Designing a minibinder against a Bacillus salacetis LHH domain-containing protein

The target is an LHH domain-containing protein from Bacillus salacetis, or possibly one domain of it.

Target sequence: MGRVLLNEDGHVVIPGKGKVSQGERVGVGTKGVGKEYKNYKYVEYTGITKINGEERDISRRVFQRIDIDYKRIDPDTGMTNFQLMKKGRAPIWKDGTVIELHHLIQREPGSMVEIPASMHDEYNKILHGLVENGGSFRNDPVLKKQYDNFRSKYWRWRAKQIDKSEL

Starting binder: MNELVEFLRRIVSKMLEKLVEKGLISEEEAEELKQFFDIEMHEAPEEAKKTGDPTEFYEIMKQIMKNFLKYYKEKMKKR

Predicted complex (target, then binder):
């Protein structure tokens, strides 16, 4: 068997359990792929993470906000949104709340929507009894770790995609 | 099948317009919720169908609508 390239942040190139990223460059913002939404675009994120010695595929679609101010400074840390994202942290929305990643269905892995916490919290407060206990995956320590790893890697990856002219 | 989604979107749009008319939410909030509903209703059932039991398609649609109706009722209660 040939040697295995590390993921990209270490991606495995040779196919196996879990998806290897480089054979599958996915289009970003292609116009014929799906429905367009006014304040969103979507990307097909590809990646893997390693948990308990086993590689797991964390690839998924993300519906991204198109209007994040990368230069906005978080007063609590003194960092710009760009700097926060480079560290794997969620950026701050214009109203001062964090931009959260919402699972489109309560299944890990699964598609994500970027949504300001102020909006997400408002929705959740009203729906408390119907949605909040949705994730068997949140009670699974492996899947919870998998999602946490995805979130950090995703924000770092998104930061790398930002054109330097926007900074 | 897309006919049902379009019907529900029109209902939700009219209900959000009602909340704006009554001053219970802003036009900006209504627009954001419309787009969130659009994403949920168009994408979530299809993802569930691809990865699970086909009956999840309609259960996800029902849950999305139930969530919105609960939101609507709670907003209307504040006024």
């Amino acid at each position: 068997m040939g040697r295995v390239l590390l993921n990209e942040d270490g991606h495995v190139v040779i196919p196996g359990k879990g998806k290897v990223s480089q054979g599958e460059r996915v289009g970003v913002g292609t116009k014929g792929v799906g429905k367009e939404y006014k304040n969103y675009k979507y990307v097909e994120y590809t990646g893997i993470t390693k948990i308990n010695g086993e590689e797991r595929d964390i690839s998924r679609r993300v519906f991204q906000r198109i209007d994040i101010d990368y230069k906005r400074i978080d007063p609590d840390t003194g960092m710009t949104n760009f700097q926060l994202m480079k560290k794997g942290r969620a950026p701050i929305w214009k109203d001062g709340t964090v931009i959260e990643l919402h699972h489109l269905i309560q299944r890990e892995p699964g598609s994500m929507v970027e949504i300001p916490a102020s909006m997400h919290d408002e929705y959740n407060k009203i729906l408390h009894g119907l949605v909040e206990n949705g994730g068997s995956f949140r009670n699974d320590p492996v899947l919870k770790k998998q999602y946490d790893n995805f979130r950090s890697k995703y924000w770092r990856w998104r930061a790398k995609q930002i054109d330097k002219s926007e900074l | 099948m897309n006919e049902l989604v379009e019907f529900l979107r029109r209902i939700v749009s009219k209900m959000l317009e009602k909340l704006v008319e009554k001053g219970l939410i802003s036009e900006e909030e209504a627009e954001e919720l419309k787009q969130f509903f659009d994403i949920e209703m168009h994408e979530a059932p299809e993802e569930a169908k691809k990865t699970g039991d086909p009956t999840e398609f309609y259960e996800i649609m029902k849950q999305i609508m139930k969530n919105f109706l609960k939101y609507y009722k709670e907003k209307m209660k504040k006024r």

All structures here are computed rather than measured, as is every verdict on whether binding rises, falls or holds steady.

What happens when the binder takes E to K at position 29, in its second helix? Predicted affinity increases, and this becomes the working design. The glutamate only grazes target M119, whereas the lysine lies against target E122 and forms a salt bridge with it. Pairing opposite charges probably explains the gain.

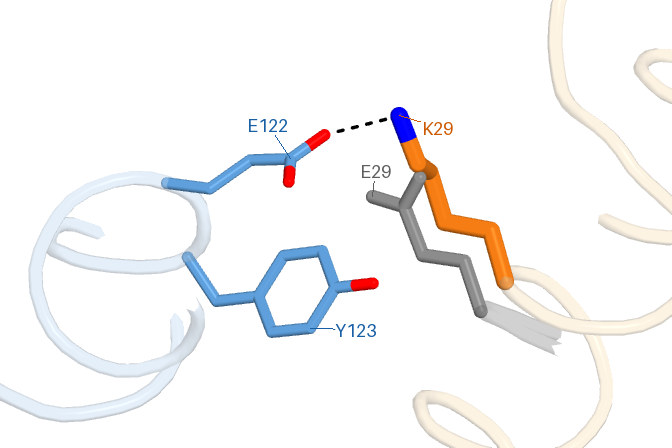
E to K at position 29 near target E122 and Y123, with the old side chain gray, the new one orange and target residues blue. Here and below, any dashes link polar atoms that lie close in one sampled model; the description keeps to bonds found in a majority of the models.

What about M to Y at position 1, F to M at position 36 and I to F at position 64? This binder is predicted to bind more weakly and is dropped. Position 36 trades target Y123 for V113, and position 64, in the third helix, trades target L130 for I126. Neither residue at position 1 makes lasting contact, so the other substitutions are likelier causes.

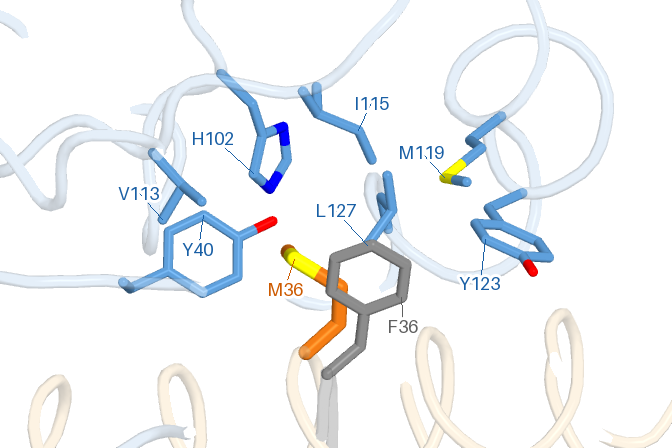
F to M at position 36, with target V113, I115 and Y123.

How does the binder fare with E to M at position 32, F to L at position 36 and N to S at position 67? Computed binding goes up, and all three are kept. M32 gives up polar bonds to target N39 and R65 to nestle against W93, P116 and M119, a patch that plausibly prefers a nonpolar partner. L36 retains target I115 and Y123 and adds Y40, while position 67 moves its hydrogen bond along the target backbone from K125 to I126. The trial cannot separate their contributions.

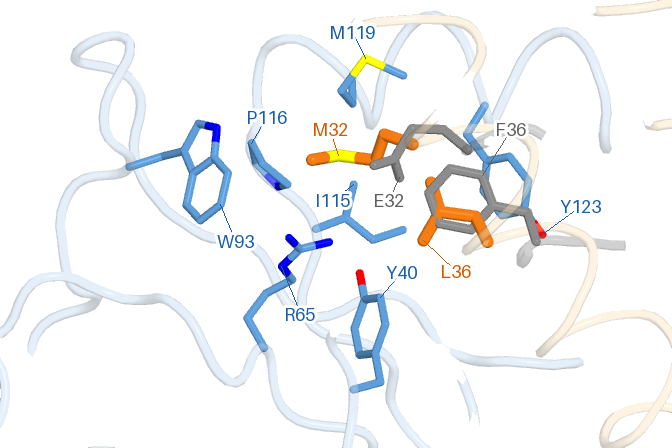
F to L at position 36 and E to M at position 32, with target W93, I115, M119 and Y123.

Does E to D at position 31 matter? Predicted affinity is essentially unchanged, so E31 stays. Both acids form a salt bridge with target K38, which apparently accepts either length.

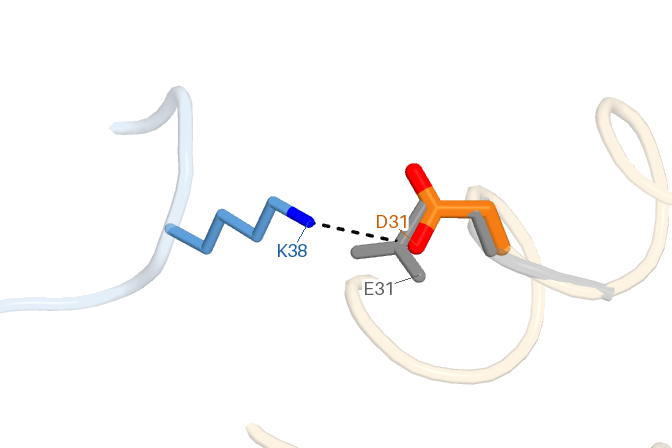
E to D at position 31, beside target K38.

What follows from D to L at position 38, I to Y at position 39 and H to V at position 42? Computed binding goes down sharply, and the set is discarded. L38 loses the salt bridge to target K35, and V42 makes no consistent contact. Y39 reaches additional target residues, L6 and L104, but the binder shifts and its M32 leaves target W93 and P116. The ring may be too bulky here, though it is not tested alone.

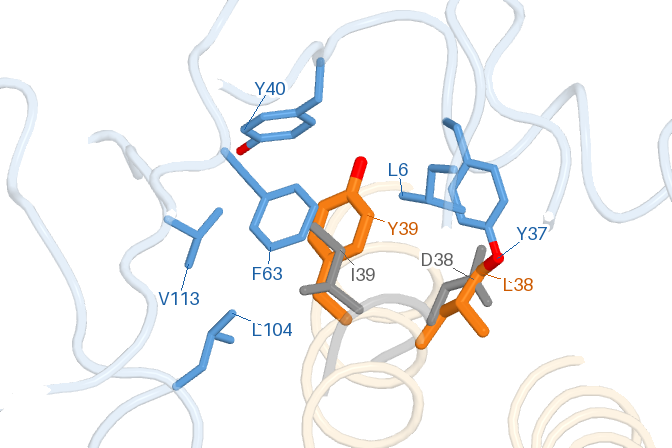
I to Y at position 39 and D to L at position 38 near target Y37, Y40 and F63, with the old binder overlaid on the new pose.

What do K to H at position 29 and E to L at position 40 do? Computed binding holds steady, and neither is kept. H29 exchanges the salt bridge with target E122 for a hydrogen bond to Y123. L40 still touches target L104 but loses the glutamate's bond to that same Y123, so gains and losses may cancel.

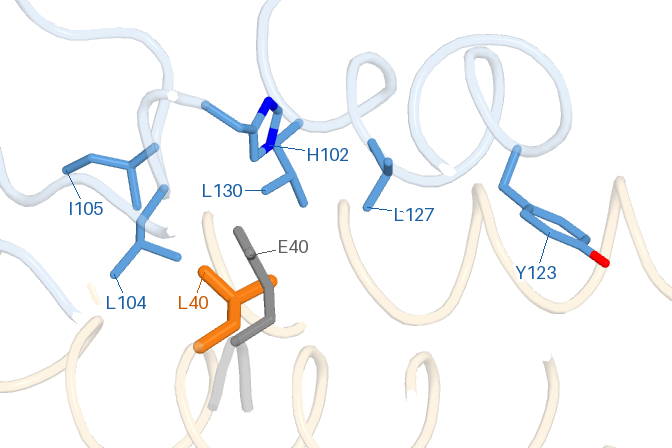
E to L at position 40, with target L104, Y123 and L127.

How about Q to E at position 63? Predicted affinity stays about level, and Q63 remains. The glutamine skims target G129, L130 and N133, while the glutamate rests on G129 without finding a charged partner.

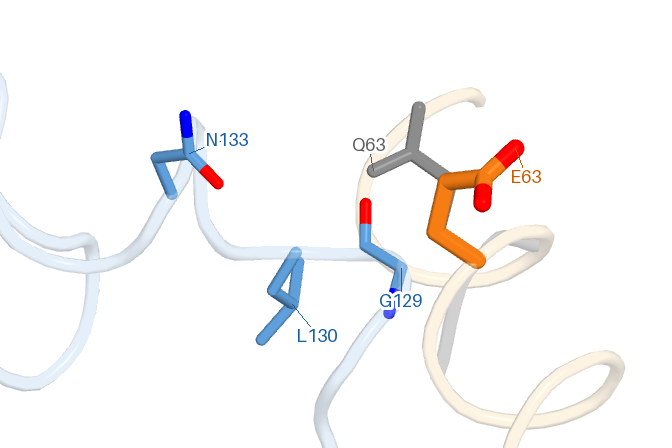
Q to E at position 63, with target G129, L130 and N133.

What comes of F to L at position 37, I to Y at position 60 and Y to W at position 71? The variant is predicted to bind more tightly and becomes the working design. Y60 lies against target I105 and L130, where isoleucine hardly reached L130. W71 preserves a hydrogen bond to target E122 and adds contact with K125, while L37 keeps target Y123 but releases I126. Broader packing may help, but no single substitution can take the credit.

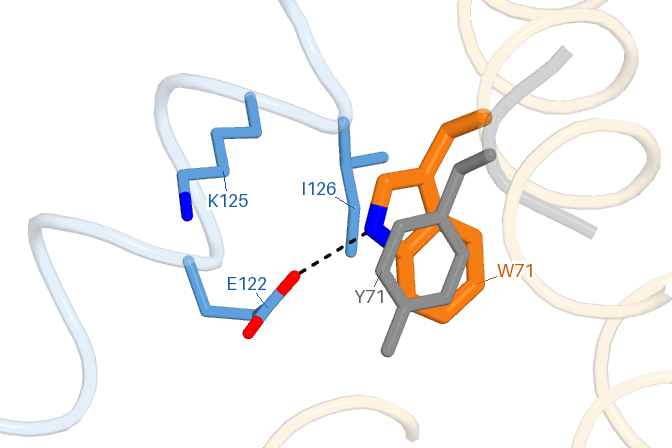
Y to W at position 71, with target E122, K125 and I126.

What is the effect of E to V at position 43? Computed binding is much the same, and E43 stays. Valine forfeits a salt bridge to target R61 and a hydrogen bond to Y37, but sits among target F63, L104 and I105. Nonpolar packing seems to compensate.

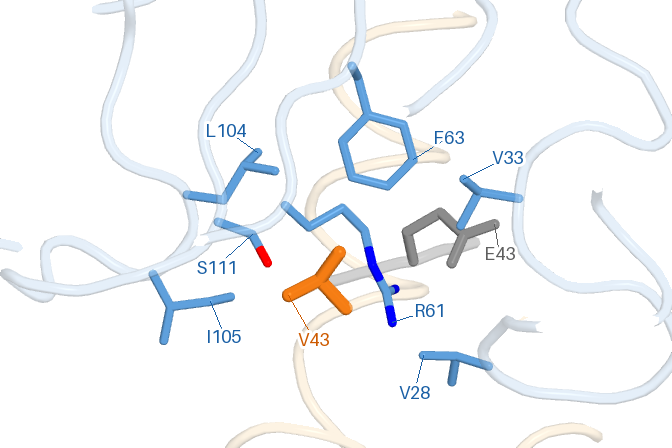
E to V at position 43, with target R61, F63, L104 and I105.

What if the binder takes D to N at position 38, Y to K at position 60 and W to Y at position 71? Predicted affinity hardly moves, and the working design stands. N38 loses the bridge to target K35, and K60 keeps target I105 but not L130. Y71 makes the same contacts as tryptophan, suggesting that either ring serves.

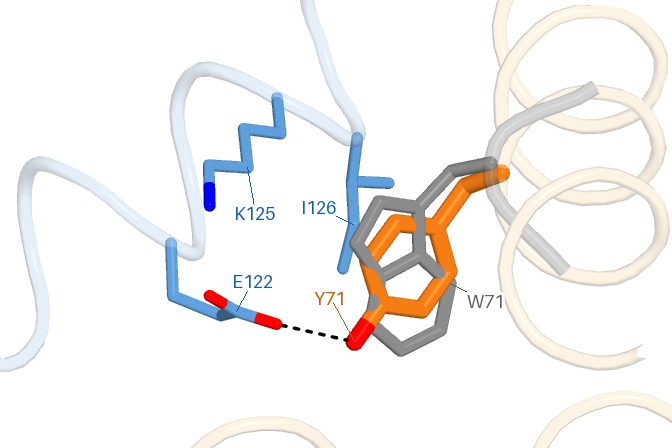
W to Y at position 71, with target E122, K125 and I126.

How do Q to E at position 35, L to K at position 37 and E to K at position 43 play out? Predicted affinity decreases, and none is adopted. The binder shifts, with E35 bonding to the target backbone at K38 and N39, and K37 leaving target Y123 for the backbone of I126. K43 puts a positive charge beside target R61. Since valine is tolerated there, repulsion is a likelier contributor than the missing salt bridge.

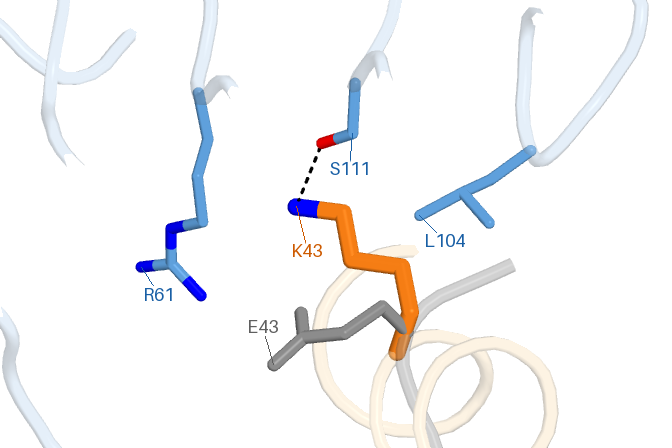
E to K at position 43 near target R61, L104 and S111, with the old binder overlaid on the new pose.

What about L to E at position 36, D to P at position 38 and A to S at position 44? Computed binding goes down steeply, and all three are rejected. The variant cannot be placed reliably on the target, so its contacts are unknown. Plausibly, glutamate buries a charge where leucine met target Y40, I115 and Y123, and proline disrupts the second helix. The effect of replacing A44, which touched target L104, is unclear.

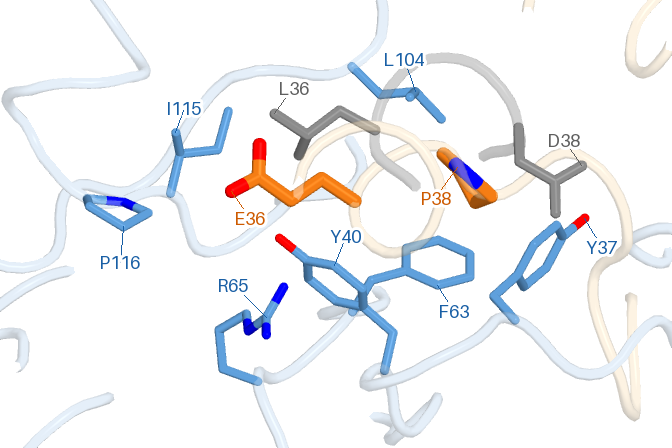
L to E at position 36 and D to P at position 38 near target Y37, Y40 and I115, with the variant overlaid on the earlier pose.

What happens with H to G at position 42 and I to L at position 64? This design is predicted to bind more tightly, and both are carried forward. Glycine gives up most of the histidine's contact with target K35 and Y37, while leucine touches target L130 just as isoleucine does. These local contacts do not explain the gain, although elsewhere binder L36 picks up target V113 and binder L37 picks up target I126.

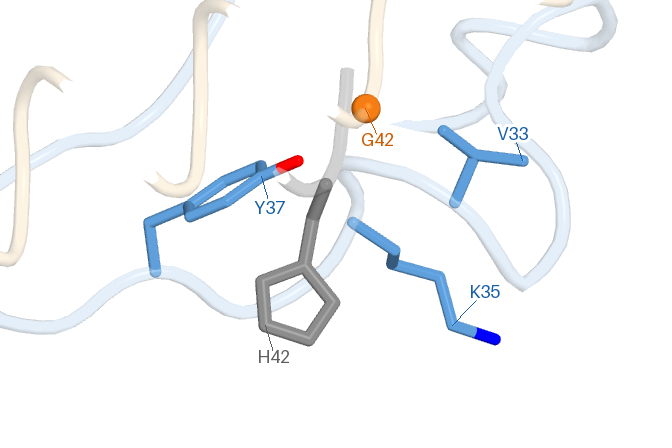
H to G at position 42, with target V33, K35 and Y37.

Do E to R at position 31, Q to V at position 35 and E to F at position 47 make a difference? Computed binding stays level, so none is kept. R31 loses the salt bridge with target K38, and V35 retains only target Y40. F47 adds target R107 to its contact with I105, perhaps offsetting those losses.

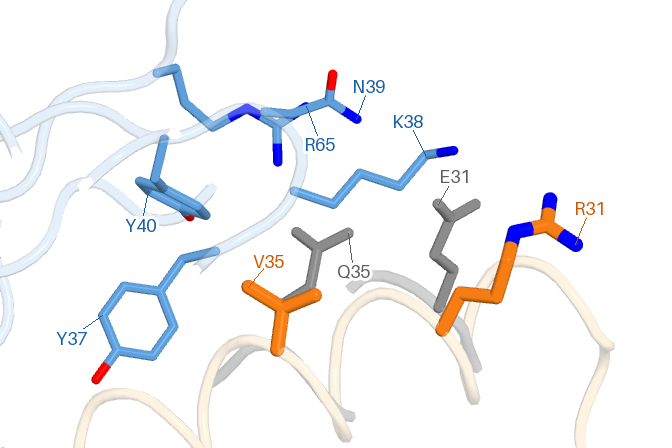
Q to V at position 35 and E to R at position 31, with target K38, N39, Y40 and R65.

What results from E to M at position 46, E to D at position 56 and F to M at position 68? Predicted affinity decreases, and the working design stands. The shorter D56 loses the salt bridge to target R107. M68 meets target I126 as phenylalanine does, and position 46 contributes little contact either way. The contacts do not settle which substitution is responsible.

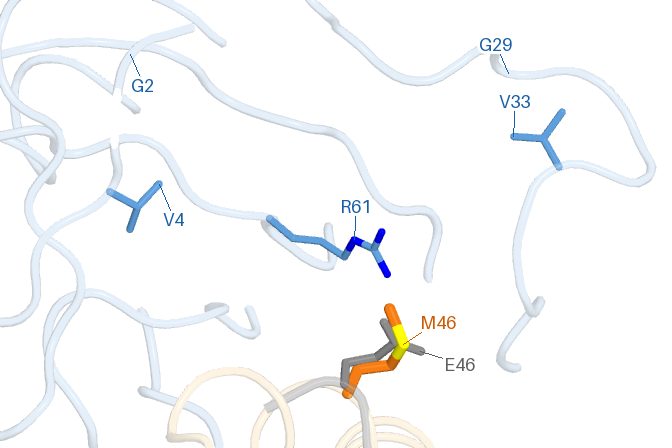
E to M at position 46, with target V4, V33 and R61.

How does the binder respond to D to N at position 38 and E to L at position 46? Predicted affinity is about the same, and neither is adopted. N38 stays on target Y37 and adds E36, while position 46 still only brushes target R61.

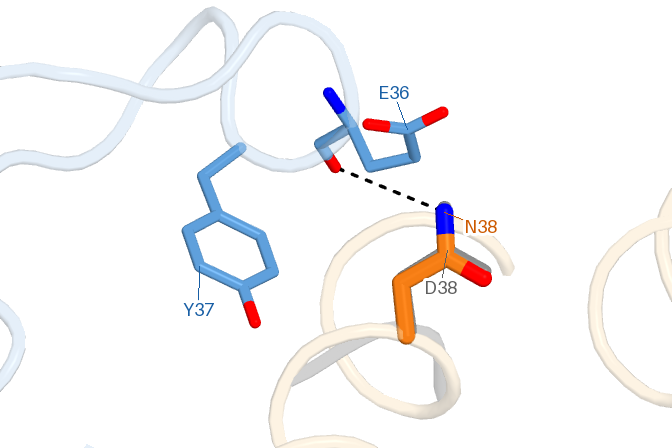
D to N at position 38, with target E36 and Y37.

What do N to V at position 2, E to Q at position 56 and Y to I at position 60 bring? Computed binding is little changed, and the set is left out. V2, in the first helix, gains target V33, while I60 keeps target I105 but loses L130. Q56 drops the bridge to target R107, suggesting that this pairing is not essential.

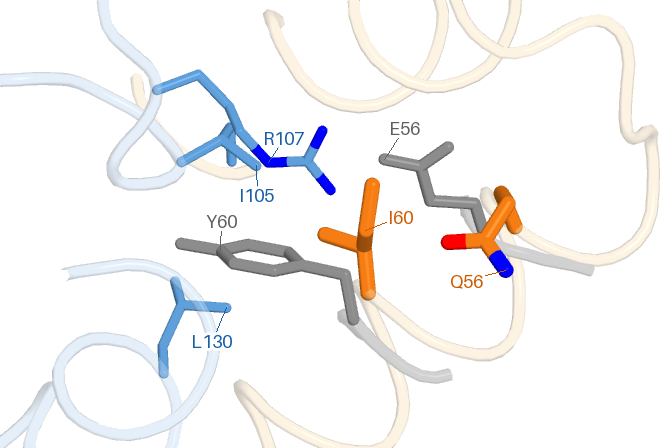
Y to I at position 60 and E to Q at position 56, with target I105, R107 and L130.

Which design comes out best? It carries K29, M32, L36, L37, G42, Y60, L64, S67 and W71, and is predicted to bind far more tightly than the start, through a confidently modelled interface.

Final binder: MNELVEFLRRIVSKMLEKLVEKGLISEEKAEMLKQLLDIEMGEAPEEAKKTGDPTEFYEYMKQLMKSFLKWYKEKMKKR

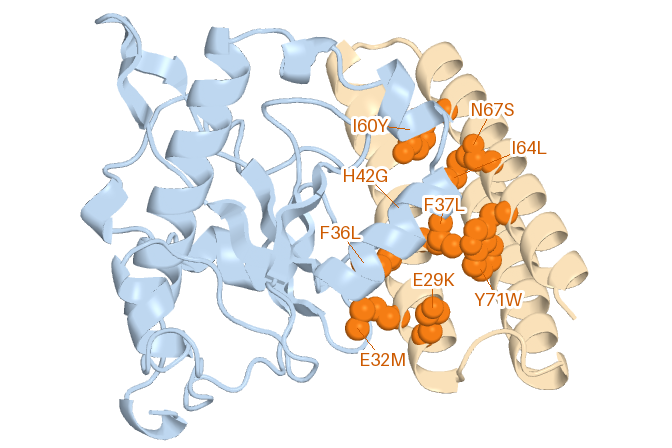
The final complex, with the target pale blue, the binder pale orange and side chains that differ from the start as orange spheres.

What does this target want from a binder? The predictions favor a nonpolar face on the second helix: M32 against target W93, P116 and M119, L36 and L37 around target Y123, and I39 among target Y37, Y40 and F63. On the third helix, they favor L64 against target L130, F68 against target I126, and a hydrogen-bonding aromatic at position 71 beside target E122. Most of these preferences are inferred from grouped substitutions. Only lysine at position 29, facing target E122, gives a predicted gain in isolation.

Binder positions 31, 60 and 63 look permissive, and position 43 accepts glutamate or valine. The predictions argue against combinations that put a positive charge beside target R61, a charge at binder position 36 or 37, a bulky ring at position 39, or a proline within the second helix.